# Mutating a nanobody against a Chitinophaga I42 family protease inhibitor

Target, a protease inhibitor I42 family protein from Chitinophaga: MDTIVKTIKTGSSVPVILPGMGTAGFQWFHSTENGHCIEIKPYDYTQDSIVRDAGTSNDEVFMITGVLPGHARVTFEQRRVWEKDGQIINTQTFDITVTQ

Starting nanobody, numbered sequentially like the target: DVQLVESGGGVVQPGGSLRLSCVASGYTFDTHLMGWYRQAPGKEREKVAHIWPNGRPNYADSAKGRFTISRDESKNTVYLQMNSLRPEDTAAYYCRAVNLVERKYYWGQGTLVTVSS

The two are predicted to dock like this:
Amino acid sequence: MDTIVKTIKTGSSVPVILPGMGTAGFQWFHSTENGHCIEIKPYDYTQDSIVRDAGTSNDEVFMITGVLPGHARVTFEQRRVWEKDGQIINTQTFDITVTQ
Amino acid sequence: DVQLVESGGGVVQPGGSLRLSCVASGYTFDTHLMGWYRQAPGKEREKVAHIWPNGRPNYADSAKGRFTISRDESKNTVYLQMNSLRPEDTAAYYCRAVNLVERKYYWGQGTLVTVSS
């Protein structure tokens, strides 16, 4: 998978939308390198009246917010919830630059 | 602020096709959810299709298999390709943009689609 490159300002956010396979028990898990410059939170769009009709019930959305200037790499990996160290079936990597 | 200008509406016979365009300014695809809604006379406005910042589409049941939402980032334009049109597709079609970070939304003024013999 290609690495997606994003530049965001401190205090700004970008949404990450990942295709879901929740009915098959797969979820997206993330890890970061140099993660102190960003914050990553799941975004439950199904509870947001502005957007709740826009996606499928299985898609996963995360908000990445720039906290401090710097560079971070975020890796999202899709695997089954019940398998520790389970097989990764999809990967998506983001290179995030946070500017002033 | 986001500004949206729809075009491409018109009169077409049943079974025909139309492509709607929504030219958008004041936004980036990275942060905005784009979509098409429609409102027929005497009815509530309803979802037709959405396209997420990553390009993933979602469709209302009435649109699946007949309509395709797409975008051209270089032209800041979102499209709705409507095939196999039926009289019940007659409506004003509206483009909508949602800033997912700020949770603000914007509507275009609409473009009229009439499907009749």

The structures and all effects on binding are computed predictions, not measurements.

## 1. N54Y+R56Q

Applied to the starting nanobody, our first reference, N54Y+R56Q is predicted to strongly disfavor binding. Both positions are in CDR2. N54 lies against target I17 and hydrogen-bonds to its backbone, while R56 rests on target P19 and forms a salt bridge with target D59. The mutant cannot be placed reliably, so we have no new contacts to read. Glutamine gives up the charge, a plausible cost, but tyrosine may contribute too.

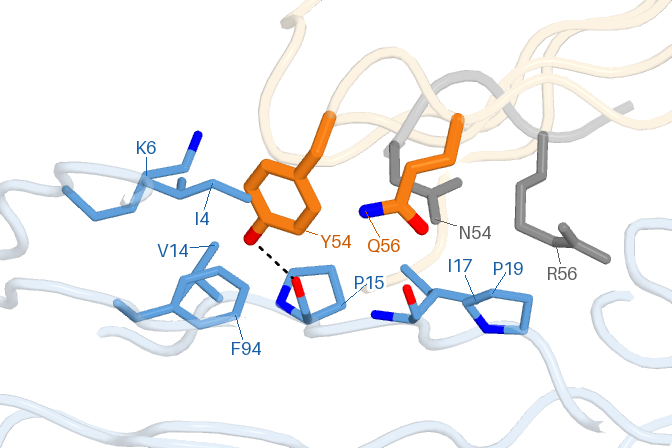
N54Y+R56Q with target I17, P19 and neighbors, showing old side chains in gray, new ones in orange and target residues in blue. Throughout, dashed lines are the polar contacts of just the one model drawn; a bond that most other predictions lack is treated as absent in the text.

## 2. V98F+V101Y

The V98F+V101Y mutant, built from the same reference, is predicted to be much the weaker binder. These CDR3 valines contact target I50 and S13, respectively. With aromatic rings in their place, no dependable binding mode emerges. One or both sites may lack room for a ring, though that is an inference from size alone.

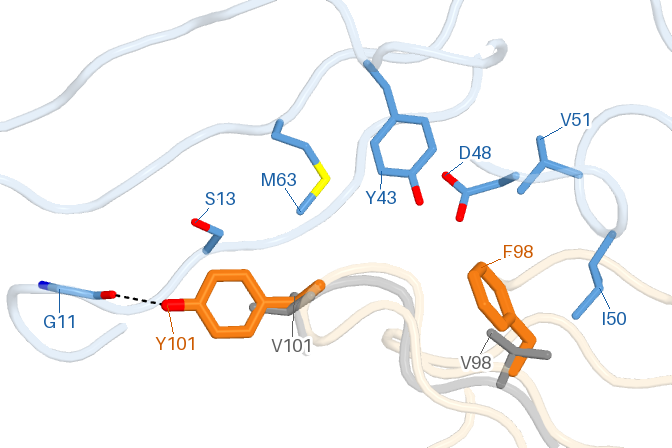
V98F+V101Y with target S13, Y43, I50 and V51.

## 3. P53A+L100R

For P53A+L100R, predicted affinity is far lower than the reference's. P53 in CDR2 touches target I17, and L100 in CDR3 sits against target P15 and V51. The mutant's position is again uncertain. Arginine brings charge to a nonpolar patch, and alanine removes proline's backbone constraint; either could be responsible.

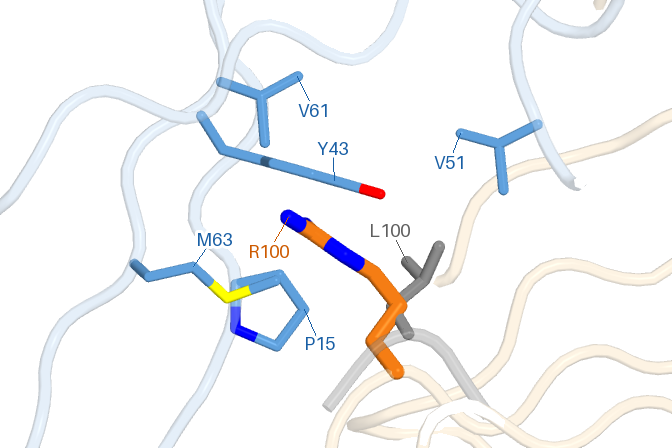
L100R with target P15, V51 and V61, the mutant laid onto the earlier design's pose.

## 4. N58E+V98I

With N58E+V98I, the nanobody is expected to bind more loosely. N58 in CDR2 only grazes the target, whereas glutamate reaches target T56 and hydrogen-bonds to its backbone. But I98 keeps little of valine's contact with target I50, and the nanobody's R96 loses its hydrogen bond to that residue's backbone. The weaker grip on this target helix may outweigh the new loop contact.

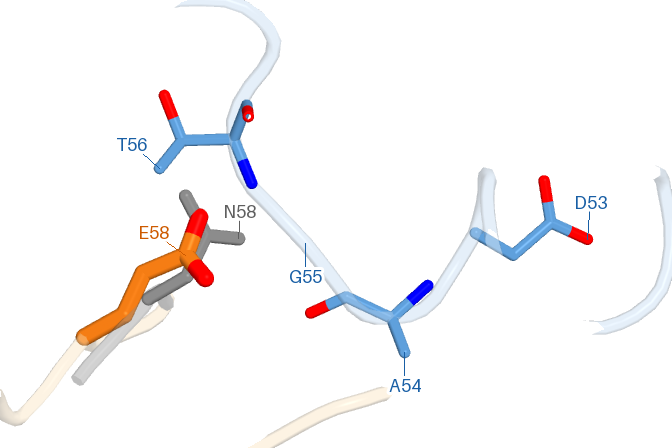
N58E with target D53, A54, G55 and T56.

## 5. L33W+R56F

L33W+R56F heavily disfavors binding in the model. L33 in CDR1 only brushes target V51, and tryptophan adds considerable bulk there. Phenylalanine cannot reproduce the salt bridge from R56 to target D59. With no trustworthy complex we cannot separate the effects, but this mutant shares the loss of that charge with mutant 1.

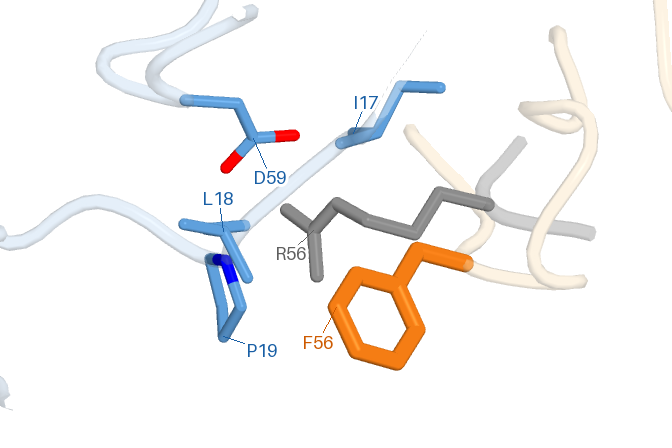
R56F with target I17, L18, P19 and D59.

## 6. L33R+P53N+N54G

The L33R+P53N+N54G mutant comes out as a far weaker predicted binder than the reference. It puts a charge where L33 approaches target V51 and replaces both P53 and N54, which lie against target I17. No reliable orientation is found. Asparagine followed by glycine probably makes CDR2 more flexible, but the mutations cannot be ranked individually.

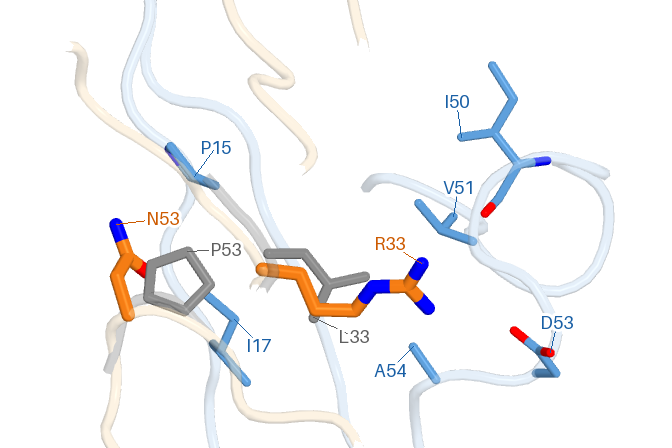
L33R+P53N with target I17, I50 and V51, the mutant laid onto the earlier design's pose.

## 7. L33D+R103A

Computed affinity is lower for L33D+R103A than for the reference. D33 picks up a contact with target A54. In CDR3, however, R103 had formed a salt bridge with target D48 and leaned on target I50, and alanine scarcely reaches either. Losing that polar side chain, while adding an acid near an already acidic surface, could explain the decline.

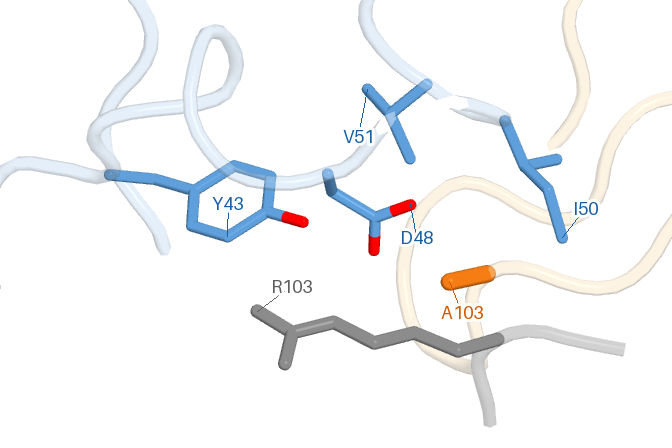
R103A with target Y43, D48, I50 and V51.

## 8. L100M+Y105E

Once L100M+Y105E is introduced, the nanobody is predicted to bind more tightly, and this mutant becomes the reference. Both mutations are in CDR3. M100 keeps leucine's contact with target P15 but not V51, and E105 largely gives up tyrosine's contact with target I50. The nanobody's P53 now reaches target P15, while its W52 loses target V61. Flexible methionine may suit this nonpolar patch, but the contacts do not really explain the gain, and neither mutation is tested alone.

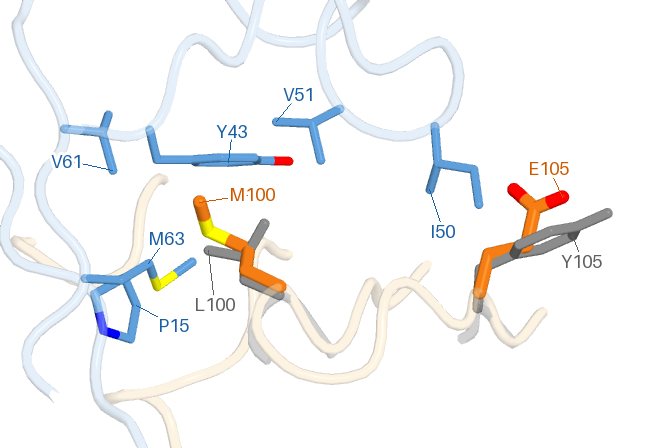
L100M+Y105E with target P15, Y43, I50 and V51.

## 9. V98L+R103F

Applied to the new reference, V98L+R103F is predicted to disfavor binding. L98 touches target V51 as well as I50, and F103 lies against target Y43. In exchange, the salt bridge to target D48 disappears, as does the hydrogen bond from the nanobody's R96 to the target I50 backbone. Extra hydrophobic contact apparently does not make up for the polar interactions lost.

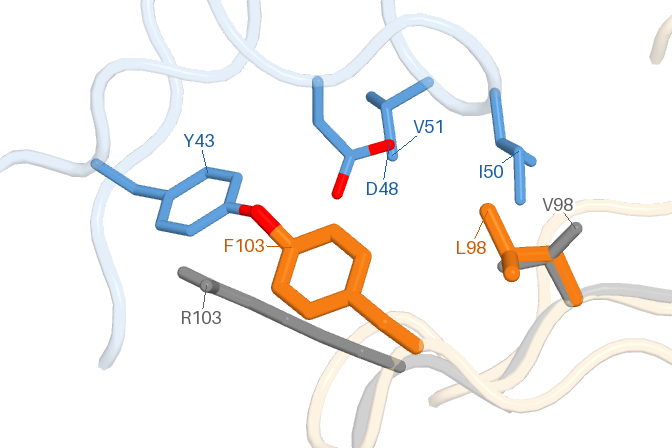
V98L+R103F with target Y43, D48, I50 and V51.

## 10. N58Y+R103L

Built from the reference, N58Y+R103L is the weaker binder by prediction. Tyrosine shifts the contact at position 58 from target A54 to G55 and T56. L103 still reaches target D48, but offers a hydrocarbon where arginine offered a counter-charge. That mismatch is a likely cost, although Y58 may share the blame.

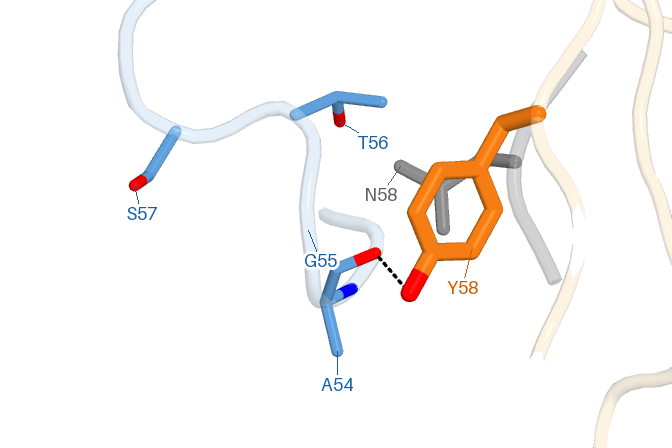
N58Y with target A54, G55, T56 and S57.

## 11. N54F+N58G+R103F

For N54F+N58G+R103F, modelled affinity falls far below the reference's. F54 trades the hydrogen bond to the target I17 backbone for a largely hydrophobic patch formed by target I4, K6, V16 and F94. G58 loses target A54, and F103 meets target Y43, D48 and V51 without a salt bridge. The nanobody's W52 also lets go of target Y45 and V51. With losses spread so widely, we cannot tell whether the new patch is useful in itself.

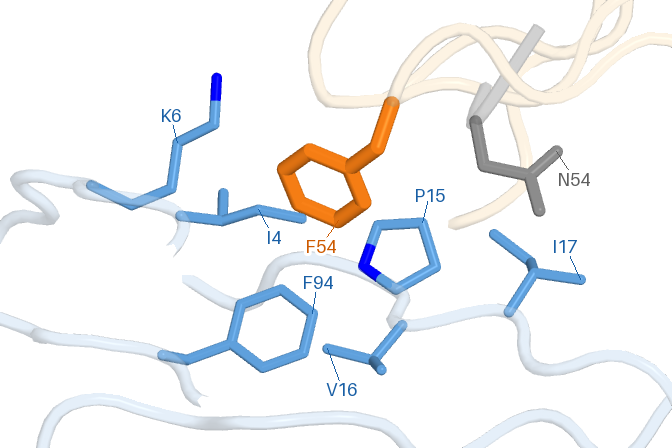
N54F with target I4, K6, V16, I17 and F94.

## 12. R96S+R103H

With R96S+R103H, the nanobody is expected to bind more tightly, and both CDR3 mutations are carried forward. S96 gives up arginine's hydrogen bond to the target I50 backbone, but the nanobody's L33 and H50 now contact I50, and its framework Y37 hydrogen-bonds to target D53. H103 replaces the salt bridge with hydrogen bonds to target Y43 and D48, also touching D44 and Q47. Perhaps the smaller serine lets the target helix settle closer while histidine keeps the polar site satisfied. The credit belongs to the pair.

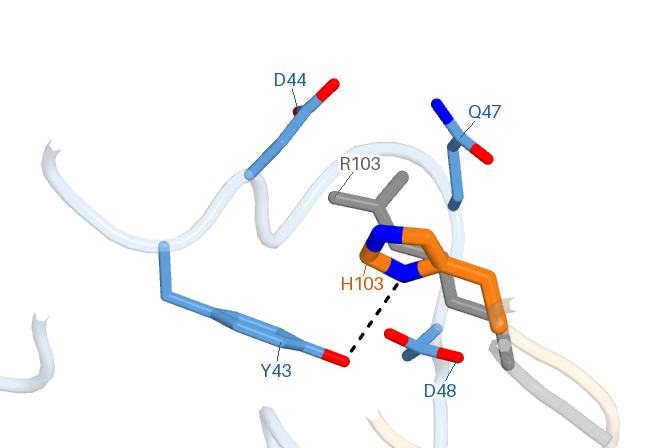
R103H with target Y43, D44, Q47 and D48.

## 13. N54L+E102L+H103R

N54L+E102L+H103R is predicted to favor binding and becomes the reference. L54 leaves target I17 for I4, K6, V14 and F94, much the same patch that phenylalanine found. The nanobody's W52 gains target P15 and a hydrogen bond to the target A54 backbone. The restored R103 lies against target Y43 and hydrogen-bonds to the target D44 backbone. Position 102 in CDR3 makes no persistent contact either way, though removing an acid may help near an acidic target. Leucine's fit at 54 is an attractive explanation, but it is not isolated.

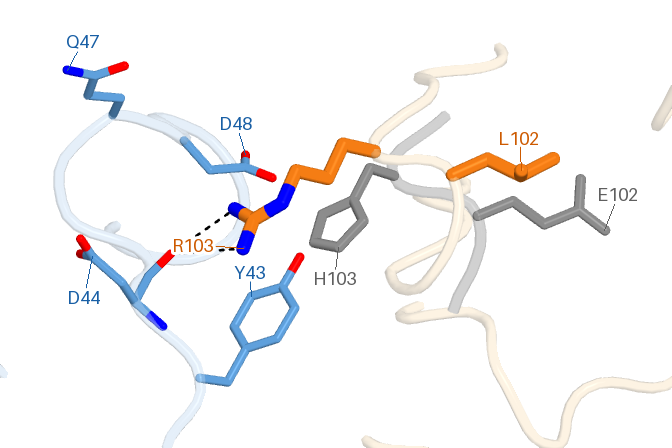
E102L+H103R with target Y43, D44, Q47 and D48.

## 14. L33F+P53F+R56N

Against this reference, L33F+P53F+R56N is much the weaker predicted binder. The nanobody shifts on the target. F33 loses leucine's contact with target I50, and F53 meets target I4 instead of P15. N56 hydrogen-bonds to target D59 and the G20 backbone, but the salt bridge is gone. The nanobody's H50 and W52 also lose target I50 and P15, respectively. The two rings may be pushing the surfaces out of register.

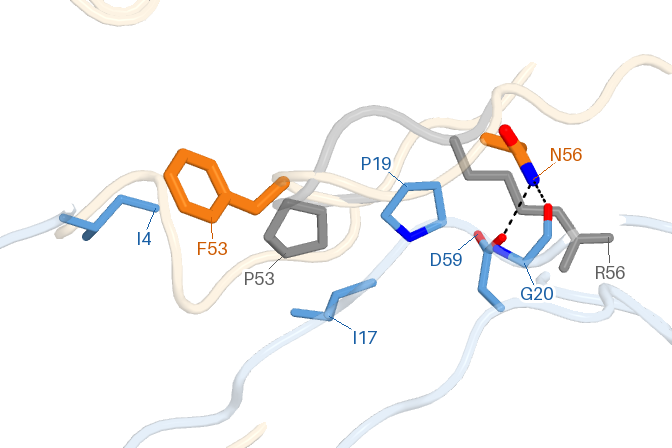
P53F+R56N with target I4, I17, G20 and D59, the old nanobody laid onto the new pose.

## 15. L33V+H50L

Predicted affinity for L33V+H50L is similar to that of the reference, which we keep. The shorter V33 retains only glancing contact with target I50 and A54, while L50 in CDR2 covers target I50, D53 and A54 just as histidine did. Small gains elsewhere, including a hydrogen bond from the nanobody's E105 to target S49, may offset the loss. Position 50 seems to supply shape more than any chemistry specific to histidine.

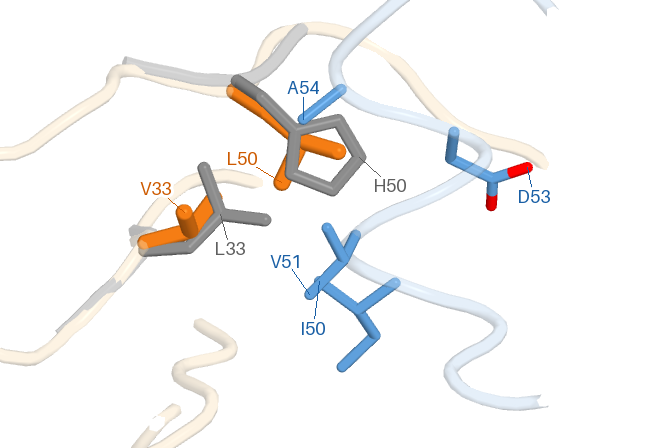
L33V+H50L with target I50, V51, D53 and A54.

## 16. R56S+R103V

With R56S+R103V, the nanobody binds more loosely in the model, so the reference stands. S56 loses the salt bridge to target D59 and hardly reaches target I17. V103 loses both target Y43 and the hydrogen bond to the target D44 backbone. Both replacements are probably too short to reach the arginines' polar partners.

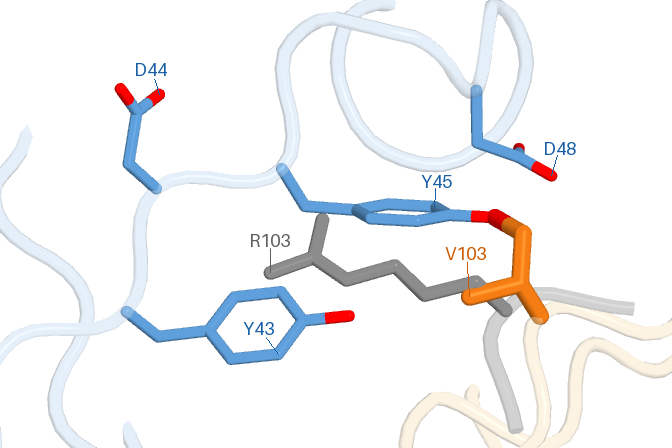
R103V with target Y43, D44, Y45 and D48.

## The resulting nanobody

The best design is mutant 13, which carries N54L+R96S+L100M+E102L+Y105E relative to the start. It has a confidently modelled interface and is predicted to bind far better than the starting nanobody.

Final sequence: DVQLVESGGGVVQPGGSLRLSCVASGYTFDTHLMGWYRQAPGKEREKVAHIWPLGRPNYADSAKGRFTISRDESKNTVYLQMNSLRPEDTAAYYCSAVNMVLRKEYWGQGTLVTVSS

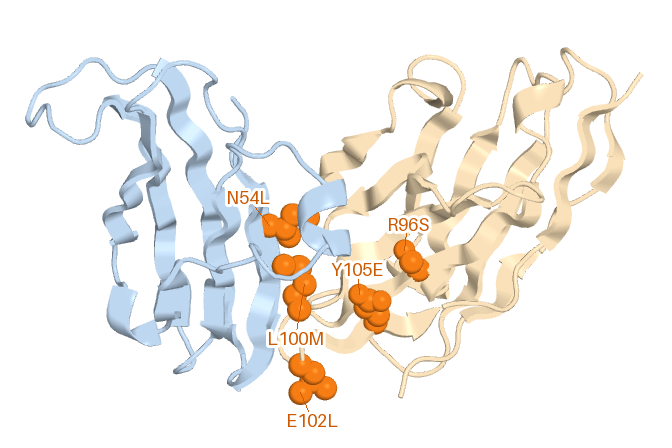
The final complex, with the target in pale blue, the nanobody in pale orange and side chains that differ from the start as orange spheres.

## What this target asks of a binder

The predictions favor a hydrophobic center with polar edges, although every mutation comes in combination, so single-position preferences are inferences. The nanobody's W52 spans target P15, I17, V51, A54 and V61, with P53 and M100 also against P15. Leucine at 54 suits the patch around target I4 and F94. The nanobody's L33, H50, V98 and W107 gather around target I50, and a small residue at 96 may help them close in.

At the edges, the predictions favor arginine at 56 for target D59, and arginine or histidine at 103 for target Y43, D44 and D48. The nanobody's D30 and E73 pair with target K6, and its Y37 and K47 engage target D53, though none of these is varied here. E105 belongs to an improving pair but ends up near the like charge of target D48, so it need not be ideal.

What the predictions discourage is aromatic or charged residues at 33, anything larger than valine at 98, arginine at 100 and nonpolar residues at 103. Every mutant replacing P53, R56 or N58 also fares worse, as do those with an aromatic ring or glycine at 54. Moderate aliphatic side chains in the center, with the polar anchors preserved, are the best-supported choice.